# Designing an antibody Fv against a DUF2442 protein

Target, a DUF2442 domain-containing protein from Candidatus Accumulibacter: MESVVRVVPKDGYLLELWFNTGDHRLFDARPYLQKGVFTRLQNVALFKQAYVALDTVCWPGDLDIAPETLFDRSTPLQTD

Starting Fv, numbered sequentially along each chain: VH: QVQLQQSGSEMARPGASVKLPCKASGDTFSIYSYHWVKQRHGHGPEWIGNIVPLLEVTNYAEKFKNKVTLTVDRSSRTVYMHLSRLTSEDSAVYYCTRDIYSMALPYWGQGTSLTVSS VL: DILMTQTPLSLPVSLGDQASISCRSSQNLQLGNGQAFVEWYLQRPGQSPKLLIYKASNRASGVPDRFSGSGSGTDFTLKISRVEAEDLGIYYCFQDFSLPYTFGGGTKLEIK

In silico complex, binder last:
């Protein structure tokens, strides 16, 4: 069961993620910003308020993305 | 320590294009946001746009959308700003700058002075 | 685009004076949790801008405590408690609340 332990929001609607598995990944939120209540996250200041709660990424206003989606749709990070 | 190395001066003729480099060192390259800022002599800075190298995600101010293209070369840890169809209004200092954790812009290059003249 | 309006345009001082610089935005820059997305930069003659304050009130690493930022909503202030020679230059406010990011027009801090 993958759970998010740390999130850092980045410009371009990206999330840098650390999972309990030790995985370090980058998630592109842009495909989700056209969908319903998630359109609010087009505001970069609100997007930058991402935080970890309930083992996943949440935003103020009861917005969250399932941790499985975050894991499955992200790209592994490698050191330069 | 984080450093952003830019060329000192560039010269171009009207109508031409230029490609301004910003070479990053001292930290991870692919996951930070690199921003470009224009400052004409005697004027305040203007934000042009940014790029995150790993996914090449870009944002541009509307004013610059048809003037500027941002690209990266990950192997050389270099961000490039391409300026096209140059006019005298493009003569300015262009700064490369980098964020930290999507908070502010603490790291700045020394700037490239671009002169566009016939 | 969010307009950032700074006052005054020029602020002549003597060394040791207190200085106060205002930045007003055309839109609210503060989220409901109290965070305001305003930064302050100093540009000394011939140099790149230097970050002083982020999120309205937090000093950047290495910035002396004589610099302080405050404000909320649309009104933000940078204060320098005792101006030193190295503080002379042009101060810019900057918003990273919404794209495109924008700078204020600048306030020149100069000797009388």
């Amino acid at each position: 069961m993958e759970s998010v332990v740390r999130v850092v929001p980045k410009d371009g609607y990206l999330l840098e993620l650390w999972f309990n598995t030790g995985d370090h990944r980058l998630f592109d939120a842009r495909p989700y910003l056209q969908k319903g209540v998630f359109t609010r996250l087009q505001n970069v200041a609100l997007f930058k308020q991402a935080y970890v709660a309930l083992d996943t990424v949440c935003w103020p206003g009861d917005l969250d993305i399932a941790p499985e989606t975050l894991f499955d749709r992200s790209t592994p990070l490698q050191t330069d | 320590q984080v450093q952003l190395q830019q060329s000192g001066s560039e010269m171009a003729r009207p109508g031409a294009s230029v490609k301004l480099p910003c070479k990053a060192s001292g930290d991870t390259f692919s996951i930070y946001s690199y921003h470009w800022v224009k400052q004409r002599h005697g004027h305040g800075p203007e934000w042009i746009g940014n790029i995150v190298p790993l996914l090449e995600v870009t944002n541009y101010a509307e004013k610059f959308k048809n003037k500027v293209t941002l690209t990266v070369d990950r192997s050389s840890r270099t961000v490039y700003m391409h300026l096209s169809r140059l006019t005298s209004e493009d003569s300015a200092v262009y700064y490369c700058t980098r964020d930290i954790y999507s908070m502010a812009l603490p790291y700045w290059g020394q700037g490239t002075s671009l002169t566009v003249s016939s | 685009d969010i307009l950032m309006t700074q006052t005054p345009l020029s602020l002549p001082v003597s060394l040791g004076d207190q200085a106060s610089i205002s930045c007003r935005s055309s839109q609210n820059l503060q989220l409901g949790n109290g965070q305001a997305f305003v930064e302050w930069y100093l540009q000394r003659p011939g140099q790149s801008p230097k970050l002083l304050i982020y999120k309205a009130s937090n000093r950047a690493s290495g910035v002396p405590d004589r610099f302080s930022g405050s404000g909320s909503g649309t009104d933000f202030t940078l204060k320098i408690s005792r101006v030193e020679a190295e503080d002379l230059g042009i101060y810019y406010c900057f918003q990273d609340f919404s794209l495109p990011y924008t700078f204020g027009g600048g306030t020149k801090l100069e000797i009388k």

Nothing here rests on binding measurements: every structure and outcome is a prediction.

## The heavy-chain loops and the target's strands

Candidate 1. How does the starting design respond to heavy-chain p.Leu54Tyr and p.Ser102Arg with light-chain p.Phe97Pro?

Result: A large predicted loss, with no reliable binding pose. Ser102 in CDR-H3 had hydrogen-bonded to the target's backbone from Pro9 to Asp11, and Leu54 touched target Leu26 and Leu77. Proline lacks an amide hydrogen and might disrupt Phe97's backbone bond to target Ala45. The start remains the running best.

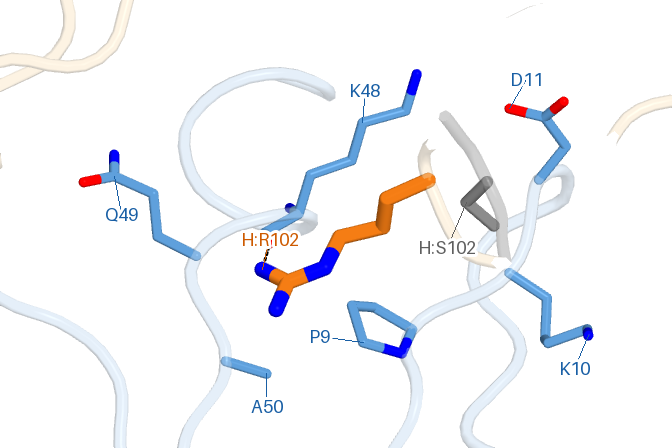
Heavy-chain p.Ser102Arg near target Pro9, Lys10, Asp11 and Lys48, with the old side chain gray, the new one orange and target residues blue. These views use one predicted model apiece and draw its polar contacts as dashes; only those that persist from model to model count as bonds in the text.

Candidate 2. What follows from heavy-chain p.Leu54Val, p.Leu55Phe and p.Ser102Leu?

Result: A predicted gain, and all three substitutions enter the running best. In CDR-H2, Val54 keeps target Leu26 but releases Leu77, while Phe55 covers Leu14 as well as Leu26. Leu102 gives up serine's hydrogen bonds and stays against target Lys48; heavy-chain Ser33 gains a hydrogen bond to target Asp11. Better coverage of the strand leucines may help, though no substitution is isolated.

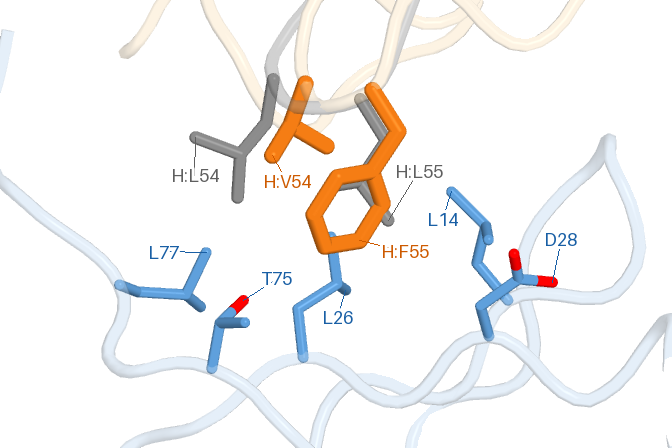
Heavy-chain p.Leu55Phe and p.Leu54Val near target Leu14, Leu26 and Leu77.

Candidate 3. What do heavy-chain p.Ile31Gly, p.Val54Trp and p.Tyr101His do?

Result: The predicted loss is large, and the complex cannot be modelled reliably. Glycine removes the side chain that met target Lys10 and Leu77, tryptophan may crowd target Leu26, and histidine offers target Val8 less nonpolar surface.

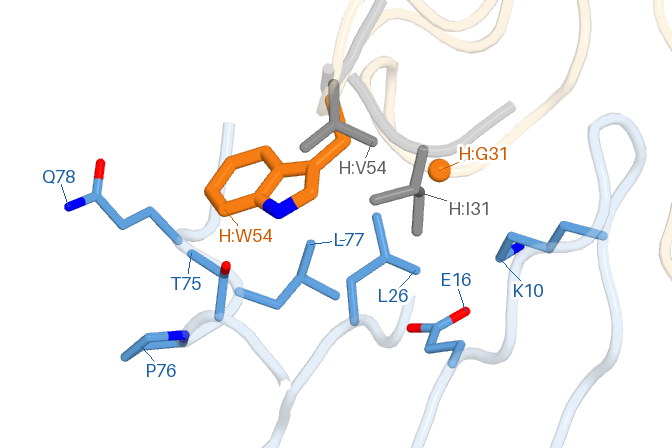
Heavy-chain p.Val54Trp and p.Ile31Gly near target Lys10, Leu26 and Leu77.

Candidate 4. How do heavy-chain p.Phe55Arg and p.Asn59Met fare with light-chain p.Phe37Val?

Result: They bring a large predicted loss and an uncertain pose. Arginine puts charge where a ring covered target Leu14 and Leu26, and valine may fall short of target Ala45, which Phe37 reached. Asn59 had no stable contact to lose.

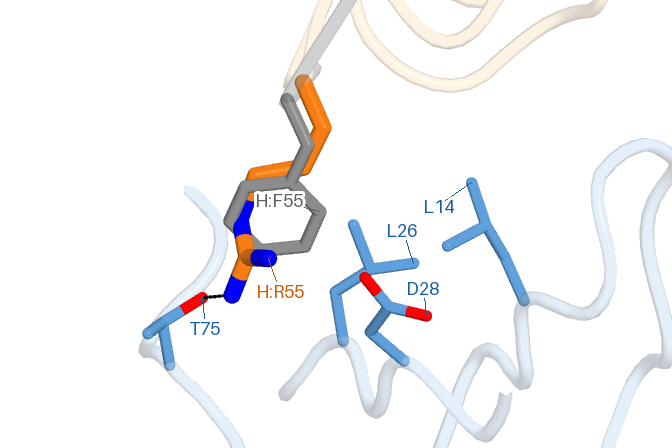
Heavy-chain p.Phe55Arg near target Leu14, Leu26 and Asp28.

## Around the target's Asp11 and neighbouring helix

Candidate 5. What is the effect of heavy-chain p.Thr28Arg and p.Ile100Leu with light-chain p.Asp96Glu?

Result: A predicted loss. Thr28 only grazed target Asp80, whereas Arg28 forms a salt bridge with target Glu16. But Asp96, which brushed target Val44, becomes a longer acid lying close to target Asp11, and repulsion may outweigh the new bridge. Position 100 makes no lasting contact either way.

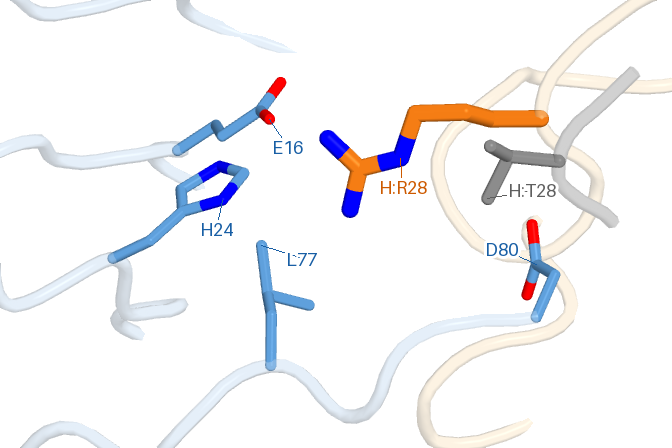
Heavy-chain p.Thr28Arg near target Glu16 and Asp80.

Candidate 6. What happens with heavy-chain p.Val52Thr plus light-chain p.Gln35Asn and p.Phe97Trp?

Result: This is a large predicted loss, without a dependable pose. Threonine adds polarity where Val52 met target Asp11 and Leu14. Asparagine may be too short for Gln35's hydrogen bond to target Gln49, and tryptophan could crowd target Ala45.

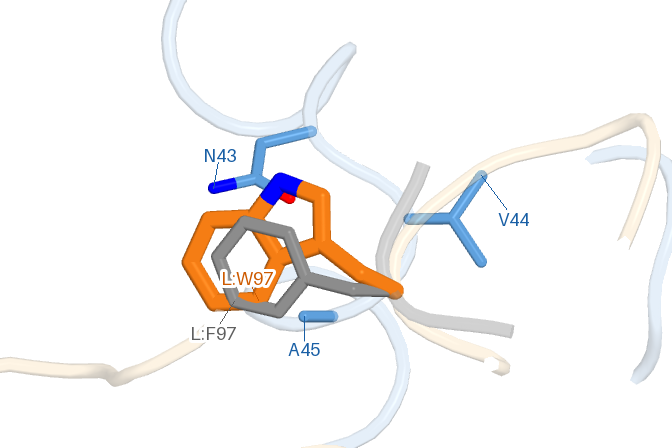
Light-chain p.Phe97Trp near target Asn43, Val44 and Ala45.

Candidate 7. Where do heavy-chain p.Phe55Tyr and p.Leu102Lys with light-chain p.Gln30Leu lead?

Result: To a predicted loss. Tyr55 holds target Leu14 but loses Leu26. Lys102 abandons leucine's contact with target Lys48, perhaps through charge repulsion, and light-chain Tyr101 loses its hydrogen bond to target Asp11. Position 30 has no persistent contact before or after.

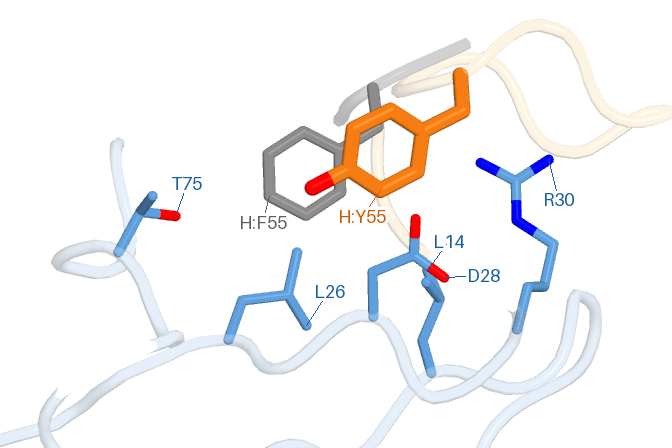
Heavy-chain p.Phe55Tyr near target Leu14, Leu26 and Asp28.

Candidate 8. How does heavy-chain p.Phe55His combine with light-chain p.Leu31Phe?

Result: The pair gives a large predicted loss. His55 retains target Leu14 but not Leu26. In CDR-L1, Phe31 adds target Asn43 and Leu46 to leucine's Ala45 and Gln49, yet light-chain Asn33 loses its hydrogen bond to target Gln49. A broader contact may come at a neighbour's expense.

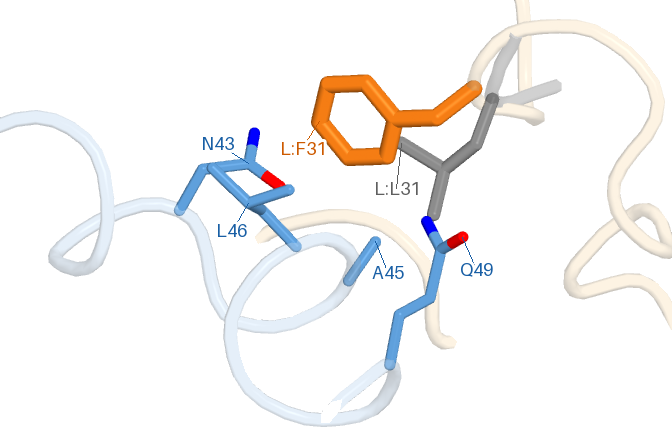
Light-chain p.Leu31Phe near target Asn43, Ala45, Leu46 and Gln49.

Candidate 9. What about heavy-chain p.Phe55Tyr with light-chain p.Phe37Leu and p.Phe97Met?

Result: A large predicted loss, and no trustworthy pose emerges. Both light-chain rings rested against target Ala45, and nonaromatic replacements may enclose it less well. Tyr55 still allowed a pose in candidate 7, which casts suspicion on the light-chain pair.

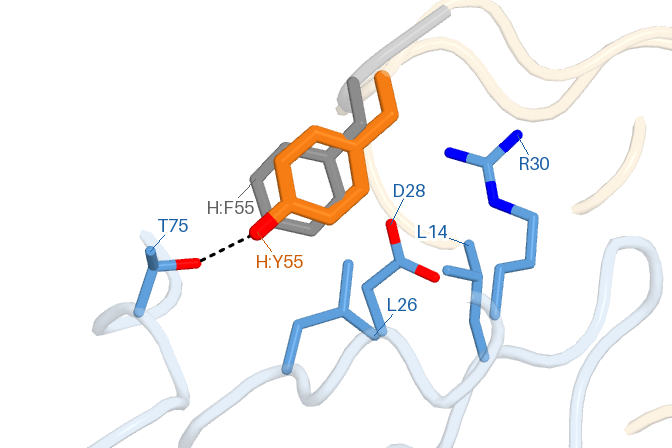
Heavy-chain p.Phe55Tyr beside target Leu14, Leu26 and Arg30.

Candidate 10. What comes of heavy-chain p.Phe29His with light-chain p.Leu31Gln and p.Leu99Phe?

Result: The Fv takes a large predicted loss and cannot be placed with confidence. Glutamine makes the contact with target Ala45 more polar, while Phe99 adds bulk where leucine met target Val44. Phe29 bonded to target Asp80 through its backbone, so histidine's effect there could be indirect.

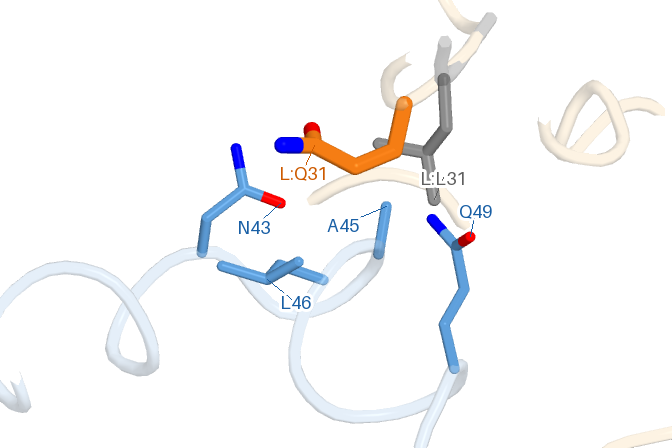
Light-chain p.Leu31Gln near target Ala45, Leu46 and Gln49.

Candidate 11. How do heavy-chain p.Ser33Asn, p.Phe55Arg and p.Val57Trp perform?

Result: A large predicted loss accompanies an unresolved pose. Asparagine may not reproduce Ser33's hydrogen bond to target Asp11. Arginine again brings charge to the target's leucines, and tryptophan may not fit where Val57 met target Gly12 and Arg30.

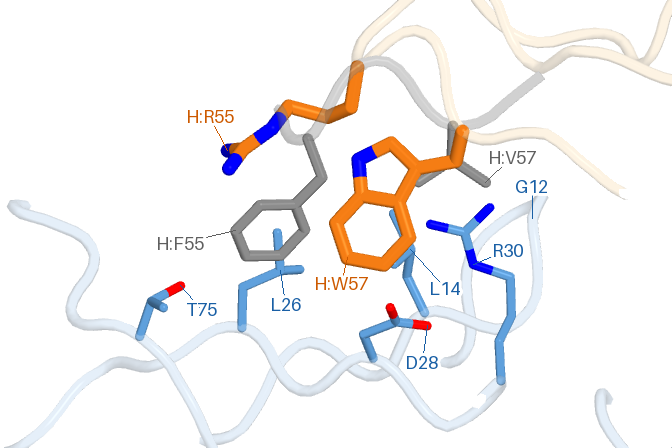
Heavy-chain p.Val57Trp and p.Phe55Arg near target Gly12, Leu14, Leu26 and Arg30.

Candidate 12. What do heavy-chain p.Phe29Lys and p.Phe55Glu do alongside light-chain p.Asp96Leu?

Result: They produce a large predicted loss, leaving the pose undetermined. A carboxylate seems poorly suited to replace Phe55 over target Leu14 and Leu26. Lys29 might reshape the loop whose backbone bonded to target Asp80, while Asp96 had only a fleeting contact with target Val44.

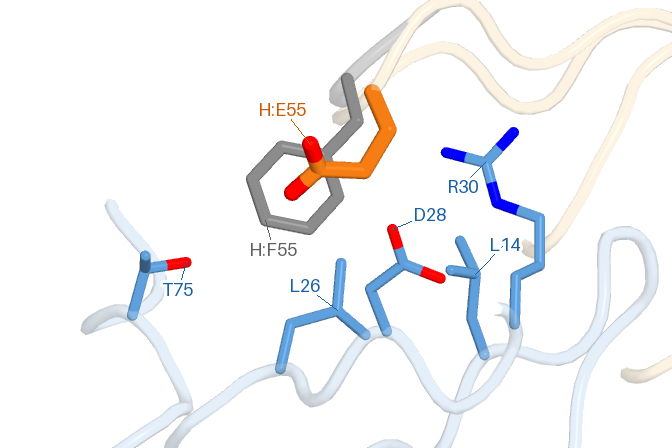
Heavy-chain p.Phe55Glu, laid onto the earlier design's pose, near target Leu14, Leu26 and Asp28.

Candidate 13. What if heavy-chain p.Val54Leu accompanies light-chain p.Leu31Phe?

Result: The outcome is a large predicted loss with no credible pose. Both side chains grow, one at target Leu26 and the other at target Ala45 and Gln49. Crowding is plausible, but Leu54 was accommodated in the start and Phe31 in candidate 8, so neither alone clearly explains the uncertain pose.

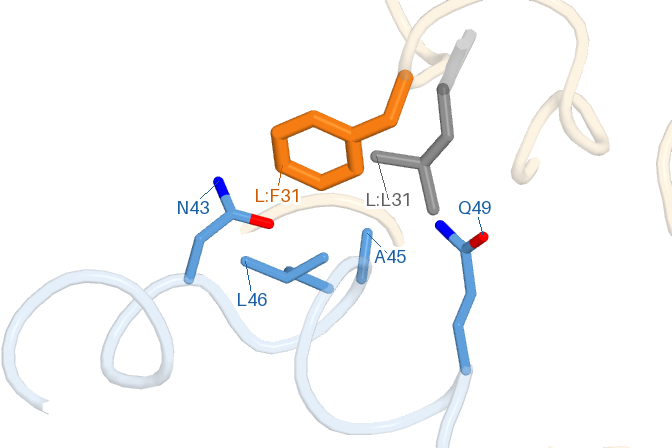
Light-chain p.Leu31Phe beside target Ala45, Leu46 and Gln49.

## In and around the heavy-chain loops

Candidate 14. What is the effect of heavy-chain p.Thr58Ile and p.Met103Lys?

Result: A predicted gain, making this the running best. Neither position, in CDR-H2 and CDR-H3 respectively, contacts the target consistently before or after. The contacts do not explain the gain; an effect on loop shape is one possibility.

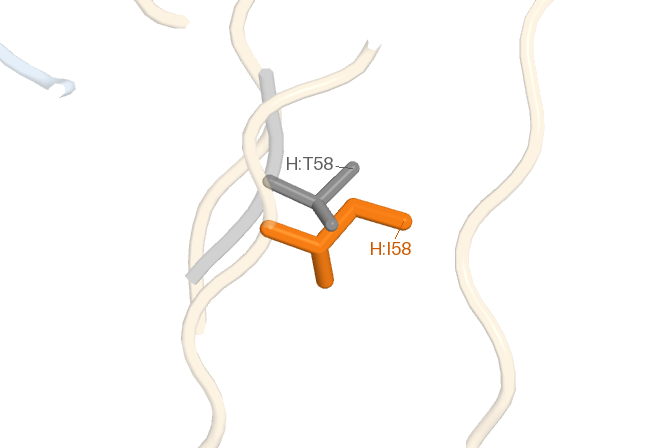
Heavy-chain p.Thr58Ile, with no target residue close enough to draw.

Candidate 15. How do heavy-chain p.Glu56Val, p.Ile100Ser and p.Pro106Tyr fare?

Result: They yield a predicted gain and are carried forward. None of these positions has a lasting target contact, old or new. Elsewhere in the heavy chain, Val54 gains target Leu14, Ile31 releases target Leu77, and Leu102 leaves target Lys48. The loops may settle differently, but these shifts do not establish a cause.

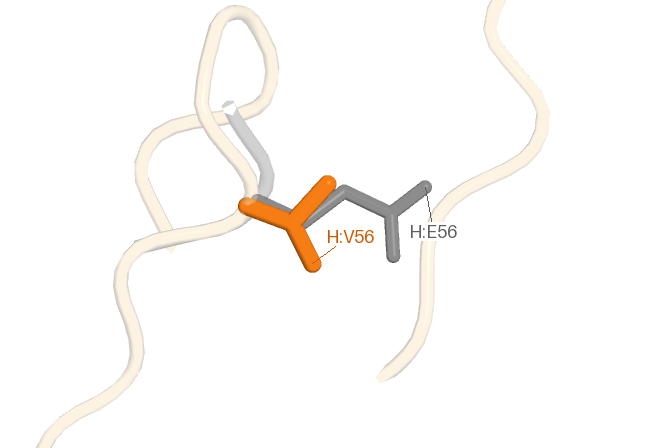
Heavy-chain p.Glu56Val, with no target residue near enough to show.

Candidate 16. What follows from heavy-chain p.Ile31Val and p.Phe55Pro with light-chain p.Phe97Gln?

Result: A large predicted loss, with the pose in doubt. In the running best, Ile31 touches target Leu26, and Phe55 lies against target Leu14 and Asp28. Valine shortens the reach, proline removes the aromatic ring and constrains the backbone, and glutamine takes nonpolar cover from target Ala45.

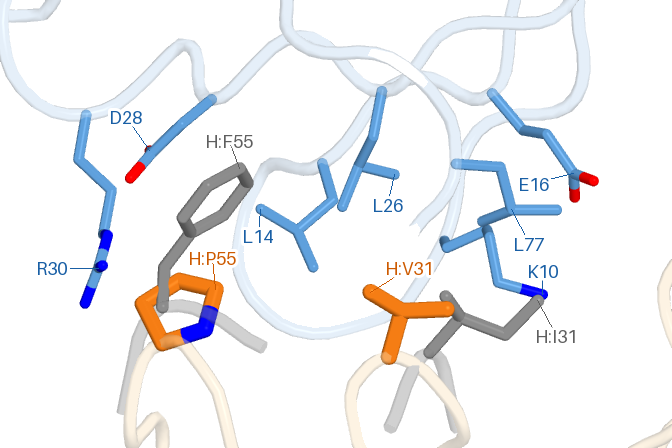
Heavy-chain p.Ile31Val and p.Phe55Pro near target Leu14, Leu26 and Asp28.

Candidate 17. What happens with heavy-chain p.Ile31Asp plus light-chain p.Leu31Phe and p.Phe97Asn?

Result: The predicted loss is large, and no convincing pose is found. Aspartate would put charge against target Leu26. Phe31 adds bulk where leucine met target Ala45, Leu46 and Gln49, while Asn97 removes a ring from target Ala45. Any of these could contribute.

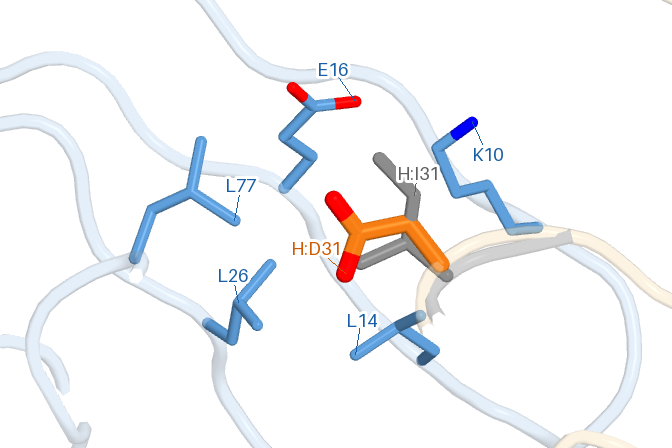
Heavy-chain p.Ile31Asp, laid onto the earlier design's pose, near target Lys10, Glu16 and Leu26.

## What the target wants from a binder

Candidate 15 is the overall best, a large predicted gain over the start with a confidently modelled interface. It carries heavy-chain p.Leu54Val, p.Leu55Phe, p.Glu56Val, p.Thr58Ile, p.Ile100Ser, p.Ser102Leu, p.Met103Lys and p.Pro106Tyr, with the light chain unchanged.

Its sequence: VH: QVQLQQSGSEMARPGASVKLPCKASGDTFSIYSYHWVKQRHGHGPEWIGNIVPVFVVINYAEKFKNKVTLTVDRSSRTVYMHLSRLTSEDSAVYYCTRDSYLKALYYWGQGTSLTVSS VL: DILMTQTPLSLPVSLGDQASISCRSSQNLQLGNGQAFVEWYLQRPGQSPKLLIYKASNRASGVPDRFSGSGSGTDFTLKISRVEAEDLGIYYCFQDFSLPYTFGGGTKLEIK

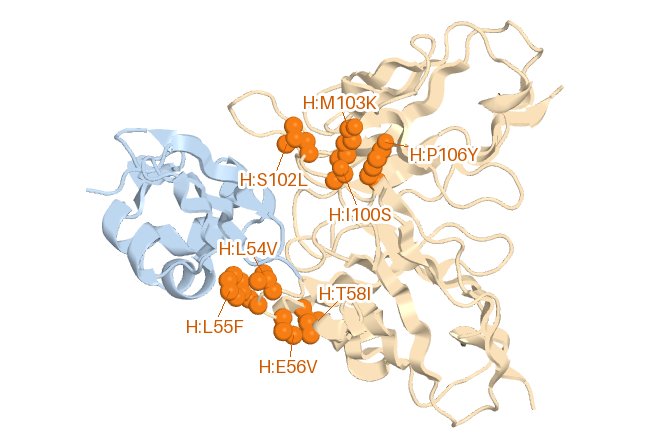
The whole final complex, with the target pale blue, the binder pale orange and side chains that differ from the start as orange spheres.

On the target's strands, the predictions favor nonpolar heavy-chain contacts: Ile31 at Leu26, compact Val54 and aromatic Phe55 at Leu14, and Tyr101's ring at Val8. Heavy-chain Val57 sits against target Gly12 and Arg30. Target Asp11 takes hydroxyl hydrogen bonds from heavy-chain Ser33 and light-chain Tyr101, while target Asp80 engages heavy-chain Phe29, Ser30 and Arg77 through hydrogen bonds and a salt bridge.

At the target's helix, the predictions favor keeping light-chain Leu31, Phe37 and Phe97 around Ala45, Leu99 against Val44, and the amides of Asn33 and Gln35 bonded to Gln49.

They disfavor combinations that put charge or polarity on the strand leucines, enlarge light-chain Leu31, replace the rings around target Ala45, or bring another acid toward target Asp11, which already has heavy-chain Asp99 nearby. Loop positions without direct contacts also appear worth varying. Because every candidate combines substitutions, each single-position preference remains an inference.